# Editing a nanobody against a DUF3253 protein from Labrys

The starting design is a nanobody modelled against a DUF3253 domain-containing protein from Labrys, and the target sequence may cover just one domain. All structures and binding effects here are computed predictions, and none is an experimental measurement.

Target: MVDKDILEQTALRLITALPVGKTLAPADIAQEIAGKASDQWGPLMQPLRRVAVRLAKEGRLVIYRKGQPADPDDFKGVYRLGPVRMD

Starting design: EVQLQASGGGFVQPGGSLRLSCAASGSISRFYAMGWFRQAPGKEREFVSAIQTDDSGKSYYADSVKGRFTISRDNSKNTVYLQMNSLRAEDTATYYCAPPIGSIRSTKSLYWGQGTQVTVSS

Co-folded model of the target and the binder:
Amino acid sequence: MVDKDILEQTALRLITALPVGKTLAPADIAQEIAGKASDQWGPLMQPLRRVAVRLAKEGRLVIYRKGQPADPDDFKGVYRLGPVRMD
Amino acid sequence: EVQLQASGGGFVQPGGSLRLSCAASGSISRFYAMGWFRQAPGKEREFVSAIQTDDSGKSYYADSVKGRFTISRDNSKNTVYLQMNSLRAEDTATYYCAPPIGSIRSTKSLYWGQGTQVTVSS
């Protein structure tokens, strides 16, 4: 079982390394940790979602749905992650 | 659960200075940034200033306060400060500190504490 601290550290590292204006899929984070085989990264997706929600509530990243910032307490379906905006 | 308490407000004449403090009950480094916001009676809360909690310590200001206000922080004391110089009547408001979410300049937060009143009047 992957530690929540590793999930957090990897998420923040990848997000801060993003090119300007880009977002990443949660699977990118899971694959960074567990490799590209889906049976290895797939189990990380649920705990990663919980970590992403906490980080968004702390203002450390932004959850996006369909290209728009989402409420971390009230979203469902496919999402992406991006850095805090400066505007 | 982090609690935030702003203090240091008071009555001051135009042109005067005040220094506000924001004490946190826990580590402020868990947040990307800490911000100062203000709300005058009958007006919406507005962004005043923010500072990143990382080693860069980069700071941001609303245009209306640039050059007059300076944000700073002391991570070892979990405290954020706002030095307010050259105060004007339009600076009269209740001032709040909070970690913004979504954007560094956002007026949204999940951690609103008590504010401190700043009154600038002759």
């Amino acid at each position: 079982m992957v530690d929540k601290d590793i999930l957090e550290q990897t998420a923040l590292r990848l997000i801060t390394a993003l090119p300007v204006g880009k977002t990443l899929a949660p699977a990118d984070i899971a694959q960074e940790i567990a490799g590209k085989a889906s049976d290895q990264w797939g189990p990380l997706m649920q705990p990663l979602r919980r970590v992403a929600v906490r980080l968004a509530k702390e203002g450390r990243l932004v959850i996006y749905r369909k290209g728009q910032p989402a409420d971390p307490d009230d979203f469902k379906g496919v999402y992406r992650l991006g850095p805090v905006r400066m505007d | 659960e982090v609690q935030l308490q702003a203090s240091g407000g008071g009555f001051v004449q135009p042109g005067g200075s005040l220094r506000l403090s924001c004490a946190a009950s826990g580590s402020i480094s868990r947040f990307y940034a800490m911000g100062w916001f203000r709300q005058a009676p009958g007006k919406e809360r507005e962004f005043v200033s923010a500072i990143q909690t990382d080693d860069s310590g980069k700071s941001y200001y609303a245009d209306s306060v640039k050059g007059r206000f300076t944000i700073s922080r002391d991570n070892s004391k979990n405290t954020v400060y706002l030095q307010m110089n050259s105060l004007r009547a339009e600076d009269t408001a209740t001032y709040y500190c909070a970690p913004p979410i979504g954007s560094i300049r956002s007026t949204k937060s999940l951690y609103w504490g008590q504010g401190t009143q700043v009154t600038v009047s002759s």

Numbering is sequential along each chain, with no antibody scheme applied. The binder sits on the target through CDR1 and CDR3. In CDR1, R30 and F31 lie against target E58, and R30 adds a salt bridge to it and a backbone hydrogen bond to target R60. Binder Y32 rests on target R60, V84 and M86.

In CDR3, G102, S103 and I104 hydrogen-bond to the backbone of target R85. Binder I101, I104, R105 and L110 touch target G59, M86, D87 and K57, respectively. Each step edits the parent sequence, meaning the best binder so far, and is compared with it.

## 1. G102→A/L110→H

Binder G102 shares a backbone hydrogen bond with target R85, and L110 leans on target K57. With alanine and histidine in their places, the predicted effect is about neutral, and the parent sequence stays.

A102 keeps the backbone bond and reaches target V62, and H110 still touches K57, but binder S103 loses its hydrogen bond to R85. Small gains and losses may cancel.

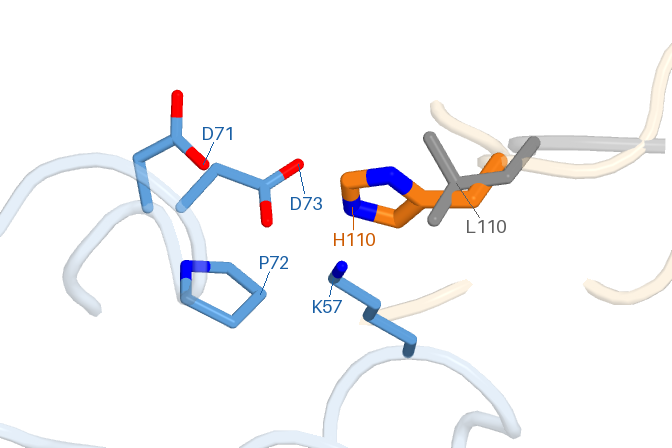
L110→H beside target K57, D71, P72 and D73, with the old side chain in gray, the new one in orange and target residues in blue. Each close-up shows one of several predicted models, with close polar atoms joined by dashes; the text goes by what most predictions agree on, which may be fewer bonds.

## 2. I101→F/S103→M

An aromatic ring replaces I101, which touches target G59, and methionine replaces S103, which lies against target R85 and bonds to its backbone. The modelled interaction gets much weaker.

No reliable placement of the binder emerges, so new contacts cannot be read. The added bulk may disturb CDR3, but the two edits cannot be separated.

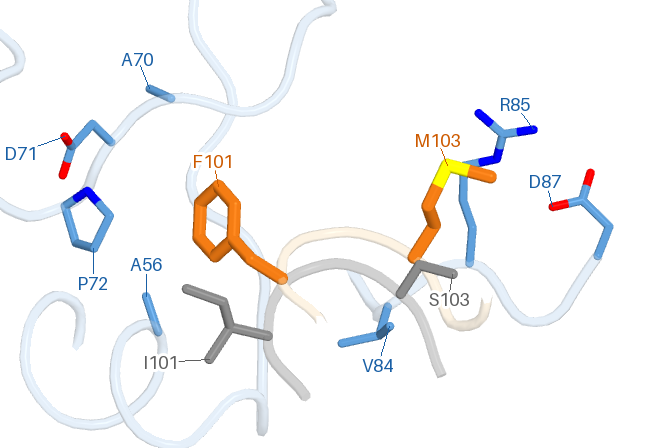
I101→F/S103→M with nearby target residues, including A70, P72 and R85.

## 3. I101→W

Here I101 alone changes, from a branched side chain against target G59 to a broad indole ring. The predicted effect is strongly negative.

The binder's position becomes uncertain, and this time a single edit is responsible. Tryptophan may be hard to accommodate as the loop sits in this parent sequence.

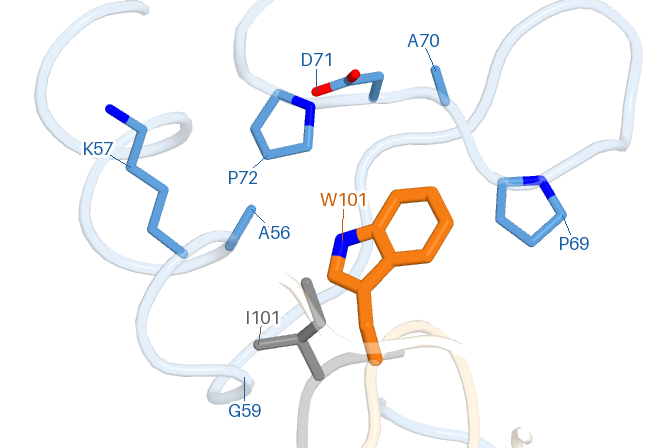
I101→W among target K57, G59 and P69 through P72.

## 4. P100→L/S103→R

Binder P100, which only grazes target G59, becomes leucine, while S103 on target R85 becomes arginine. Together they leave the modelled interaction far weaker.

There is no dependable bound structure. Losing proline could loosen the loop, and arginine could be repelled by target R85, though neither idea is tested alone.

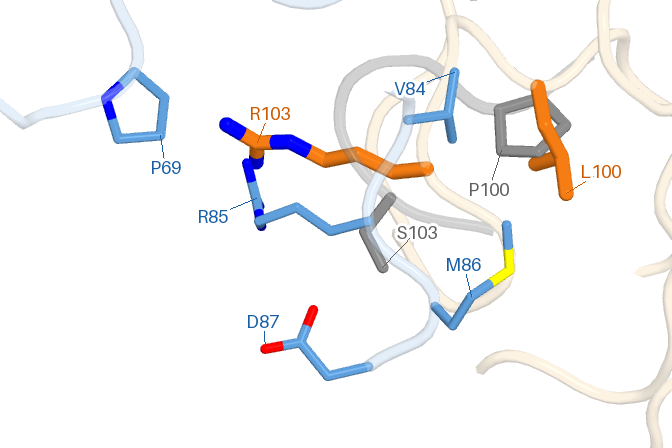
P100→L/S103→R laid onto the parent sequence's pose, with target P69 and V84 through D87.

## 5. F31→I/G102→R

Isoleucine replaces the F31 ring on target E58, and arginine replaces G102, whose backbone pairs with target R85. The result is a large negative predicted effect.

The complex cannot be modelled with confidence. A long, positive side chain may fit poorly so close to target R85, and losing the ring may also cost something.

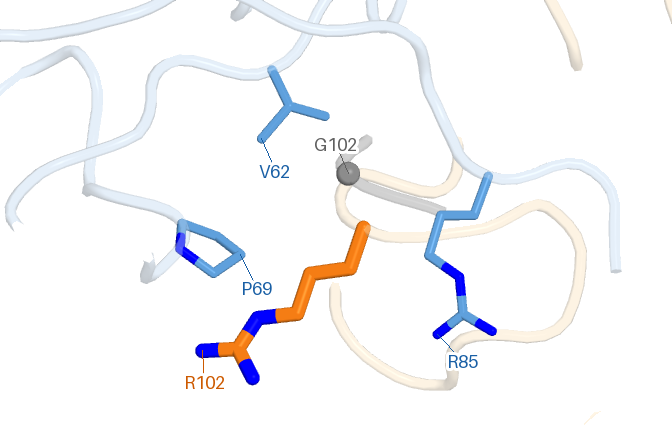
G102→R near target V62, P69 and R85.

## 6. Q52→E/I104→E

Both edits introduce glutamate near target M86. Q52 in CDR2 brushes that methionine, while I104 rests on it and pairs backbones with target R85. The modelled interaction weakens sharply.

With no trustworthy arrangement to inspect, one plausible reason is that charged groups pay to shed water beside a nonpolar side chain and gain little in return.

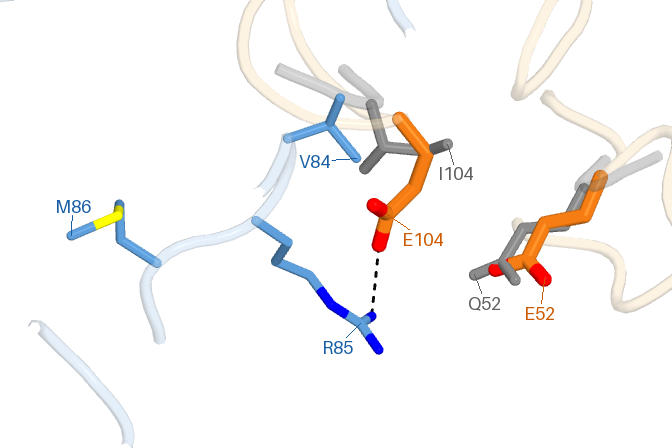
Q52→E/I104→E alongside target V84, R85 and M86.

## 7. Y32→S/G102→R

Binder Y32, spread over target R60, V84 and M86, shrinks to serine, and G102, backbone-bonded to target R85, again becomes arginine. The predicted effect is negative by a wide margin.

The binding geometry is unresolved. Arginine at 102 is a suspect shared with step 5, but serine is also too small to cover the surface that tyrosine does.

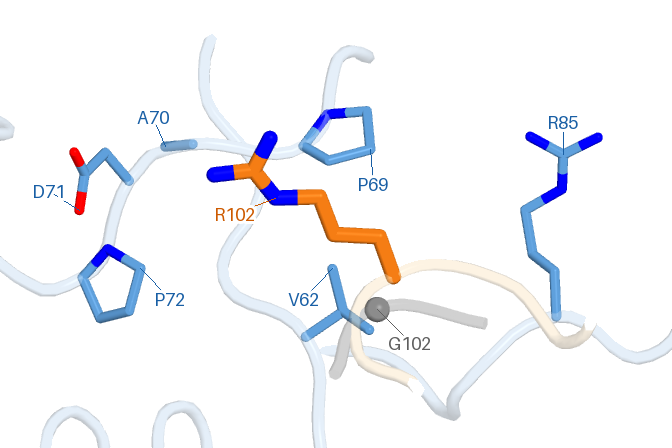
G102→R with target V62, P69 through P72 and R85.

## 8. D54→N/L110→K

D54 in CDR2, which has no lasting target contact, becomes asparagine, and L110 on target K57 becomes lysine. The modelled interaction gets stronger, and both edits enter the parent sequence.

K110 keeps the K57 contact, adds target P72 and forms salt bridges with target D71 and D73. Lysine suits this spot because its carbon chain can pack while its charged tip reaches the acids. N54 still makes no steady contact, so K110 is the likelier contributor, although this step does not isolate it.

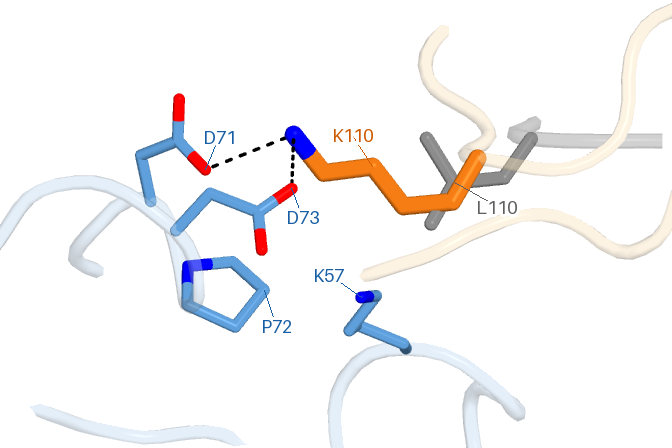
L110→K next to target K57, D71, P72 and D73.

## 9. R30→Y/S103→A

Tyrosine replaces R30, which has a salt bridge to target E58 and a backbone hydrogen bond to target R60. Alanine replaces S103, which now simply rests against target R85. A much weaker modelled interaction follows.

The binder has no well-defined position. Tyrosine cannot supply the charge that pairs with E58, which is a plausible cause, though alanine may contribute.

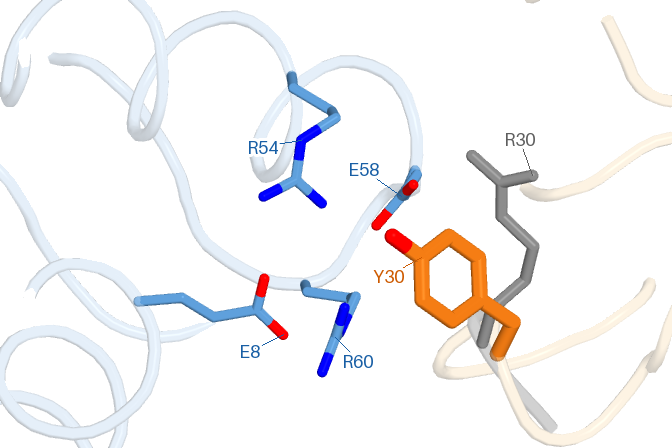
R30→Y laid onto the parent sequence's pose, with target E8, R54, E58 and R60.

## 10. G102→P/R105→K

G102, still paired with the backbone of target R85, becomes proline, and R105 on target D87 becomes lysine. The predicted effect is heavily negative.

No convincing complex results. Lysine preserves the charge, whereas proline restricts the backbone and removes its amide hydrogen, so proline seems the more disruptive change.

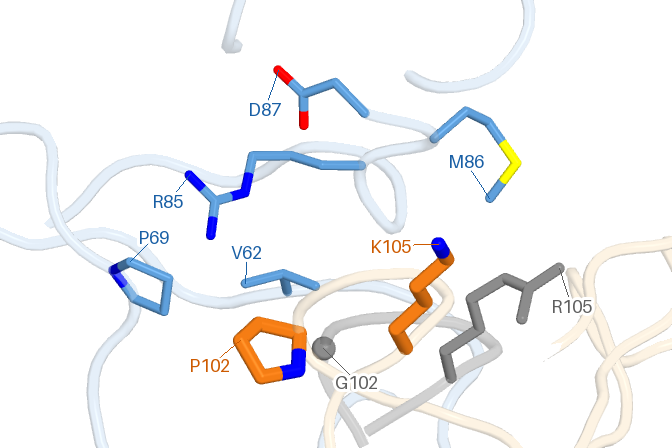
G102→P/R105→K near target V62, P69, R85 and D87.

## 11. Y32→F/I101→W

Y32, on target R60, V84 and M86, loses its hydroxyl. I101, which in this parent sequence touches target K57, becomes tryptophan. The predicted effect is positive, and both edits are carried forward.

F32 keeps the ring's contacts and gains a backbone hydrogen bond with target E58. W101 lies across target A70, D71 and P72, on the loop that binder K110 also engages. The same tryptophan is strongly unfavorable in step 3, so its value appears to depend on context. F32, the earlier D54→N/L110→K pair, or both may let the ring settle here.

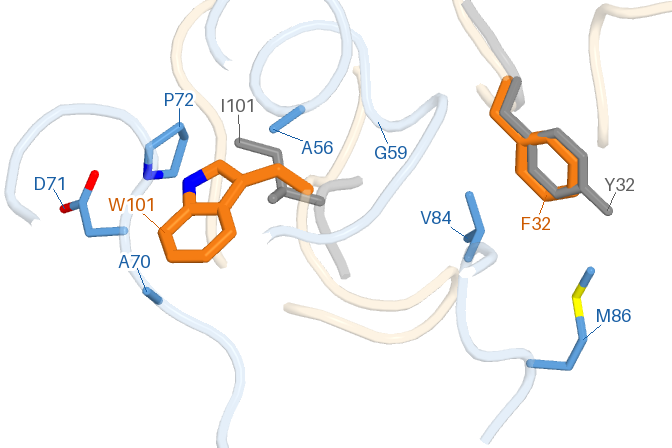
Y32→F/I101→W with target residues including A70, D71, P72, V84 and M86.

## 12. F31→Y/P100→G

F31 on target E58 gains a hydroxyl, and P100, at the edge of contact with target G59, becomes glycine. This pair makes the modelled interaction far weaker.

The placement is too uncertain for contacts to explain the loss. As in step 4, removing proline may cost CDR3 a useful constraint, but the new hydroxyl could also be at fault.

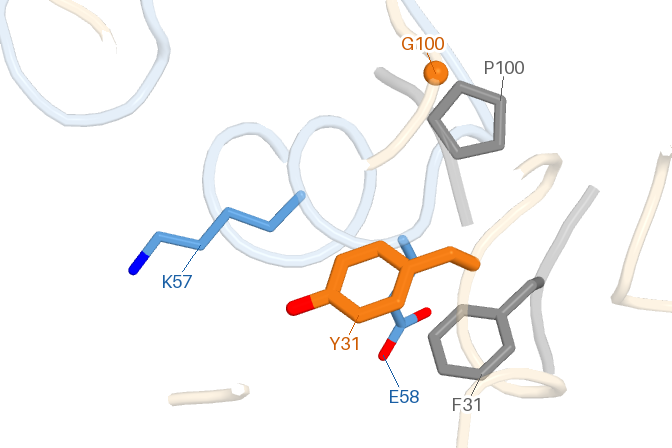
F31→Y/P100→G beside target K57 and E58.

## 13. G102→Y/Y111→R

G102, now only skimming target V62 and R85, becomes tyrosine. Y111, in faint contact with target K57 and E58, becomes arginine. The predicted effect is large and negative.

Again the complex is poorly defined. A ring at 102 may crowd the loop, or Y111 may support the shape of CDR3. Light contact does not necessarily mean that a position is free to change.

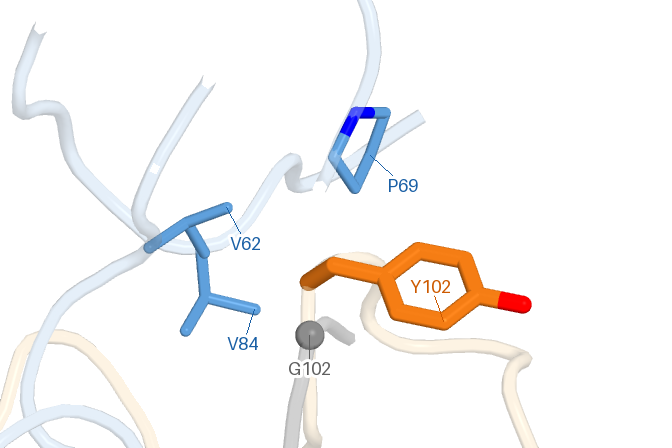
G102→Y among target V62, P69 and V84.

## 14. S103→G

This single edit removes the serine side chain that rests on target R85. The modelled interaction strengthens, and G103 joins the parent sequence.

Glycine makes only glancing contact with target V84 and R85, so contacts do not explain the gain. Its backbone freedom may let CDR3 turn with less strain.

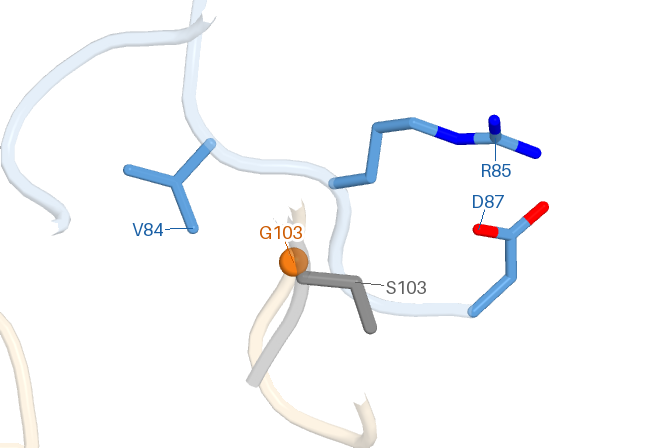
S103→G near target V84, R85 and D87.

## 15. K110→Q

Neutral glutamine replaces K110, which lies against target K57 and P72 and forms salt bridges with target D71 and D73. The predicted effect is negative, so lysine stays.

Q110 still touches K57 and hydrogen-bonds to D71, but the salt bridges and the P72 contact are gone. This isolated edit supports the inference that lysine's charge and reach matter here.

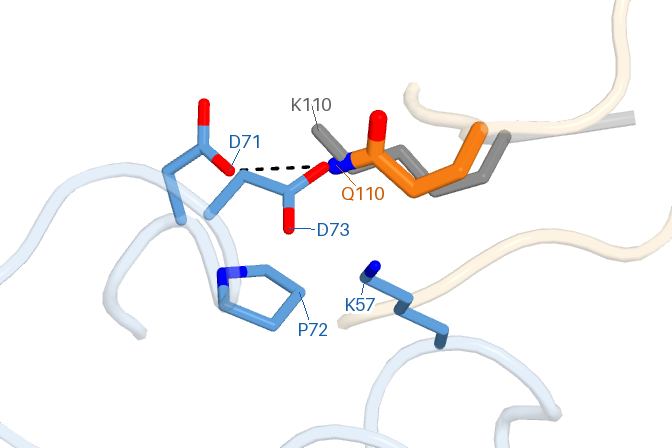
K110→Q with target K57, D71, P72 and D73.

## 16. G102→S/K110→N

Serine replaces G102, which lightly touches target V62 and R85, and asparagine replaces K110, the charged partner of target D71 and D73. The modelled interaction becomes much weaker.

N110 keeps target K57 and hydrogen-bonds to both aspartates, while binder S102 and W101 each pick up target P69. Neutral hydrogen bonds probably substitute poorly for the salt bridges, and serine may also shift the loop.

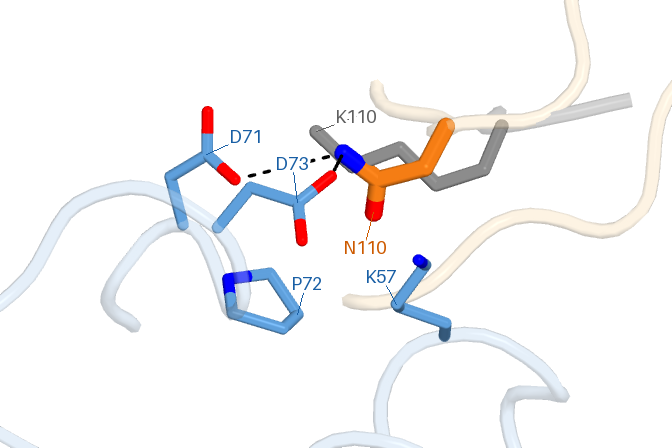
K110→N alongside target K57, D71, P72 and D73.

## 17. G103→Q/Y111→S

G103, just within reach of target V84 and R85, becomes glutamine, and Y111, grazing target K57 and E58, becomes serine. The predicted effect is strongly negative.

Q103 lies against R85, and S111 has no steady contact. CDR1 changes too: R30 and F31 lose their packing against target E58, and F32 loses its backbone bond there while gaining contact with target I15. Binder R30 now sits against the like-charged target R60. These CDR3 edits seem to disturb how CDR1 is seated.

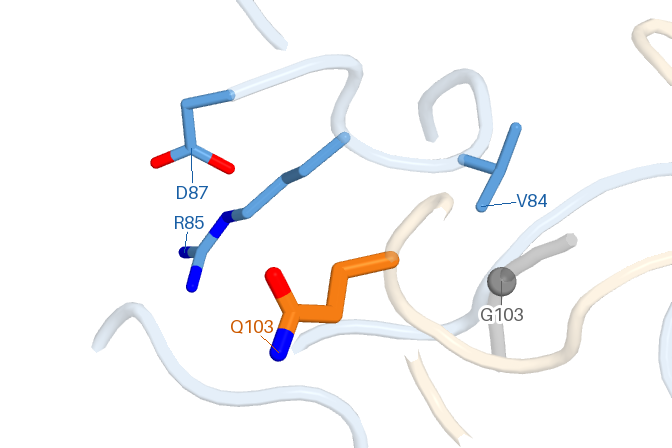
G103→Q beside target V84, R85 and D87.

## The resulting design

The best design overall comes from step 14 and carries Y32→F/D54→N/I101→W/S103→G/L110→K. Its modelled interaction is much stronger than that of the starting design, and its interface is predicted with confidence.

Final design: EVQLQASGGGFVQPGGSLRLSCAASGSISRFFAMGWFRQAPGKEREFVSAIQTNDSGKSYYADSVKGRFTISRDNSKNTVYLQMNSLRAEDTATYYCAPPWGGIRSTKSKYWGQGTQVTVSS

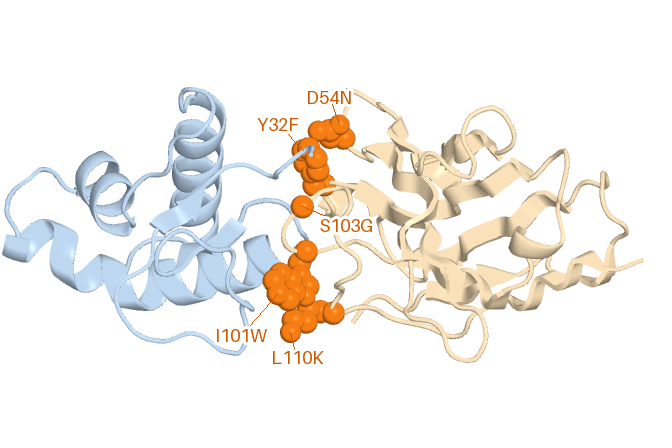
The whole final complex, with the target in pale blue, the binder in pale orange and side chains that differ from the start as orange spheres.

## What this target wants from a binder

The predictions favor positive side chains facing the target's acidic spots: binder R30 at target E58, and binder K110 at target D71 and D73. The evidence is clearest at 110, where a neutral amide alone weakens the modelled interaction.

They also favor a design with aromatic and nonpolar packing. Binder F31 lies on target E58, F32 on target R60, V84 and M86, and W101 on target A70 through P72, though tryptophan succeeds only in the company of F32, N54 and K110. Along the target's tail, binder I104 covers M86 and pairs backbones with R85, while binder R105 meets D87.

Within CDR3, the predictions favor keeping P100, a very small residue at 102 and glycine at 103, probably for loop shape. They argue against removing the charge at 110. More tentatively, since these edits come in pairs, they argue against bulk at 102 or 103, proline at 102, acids beside target M86, and giving up binder R30, Y111 or the CDR1 rings.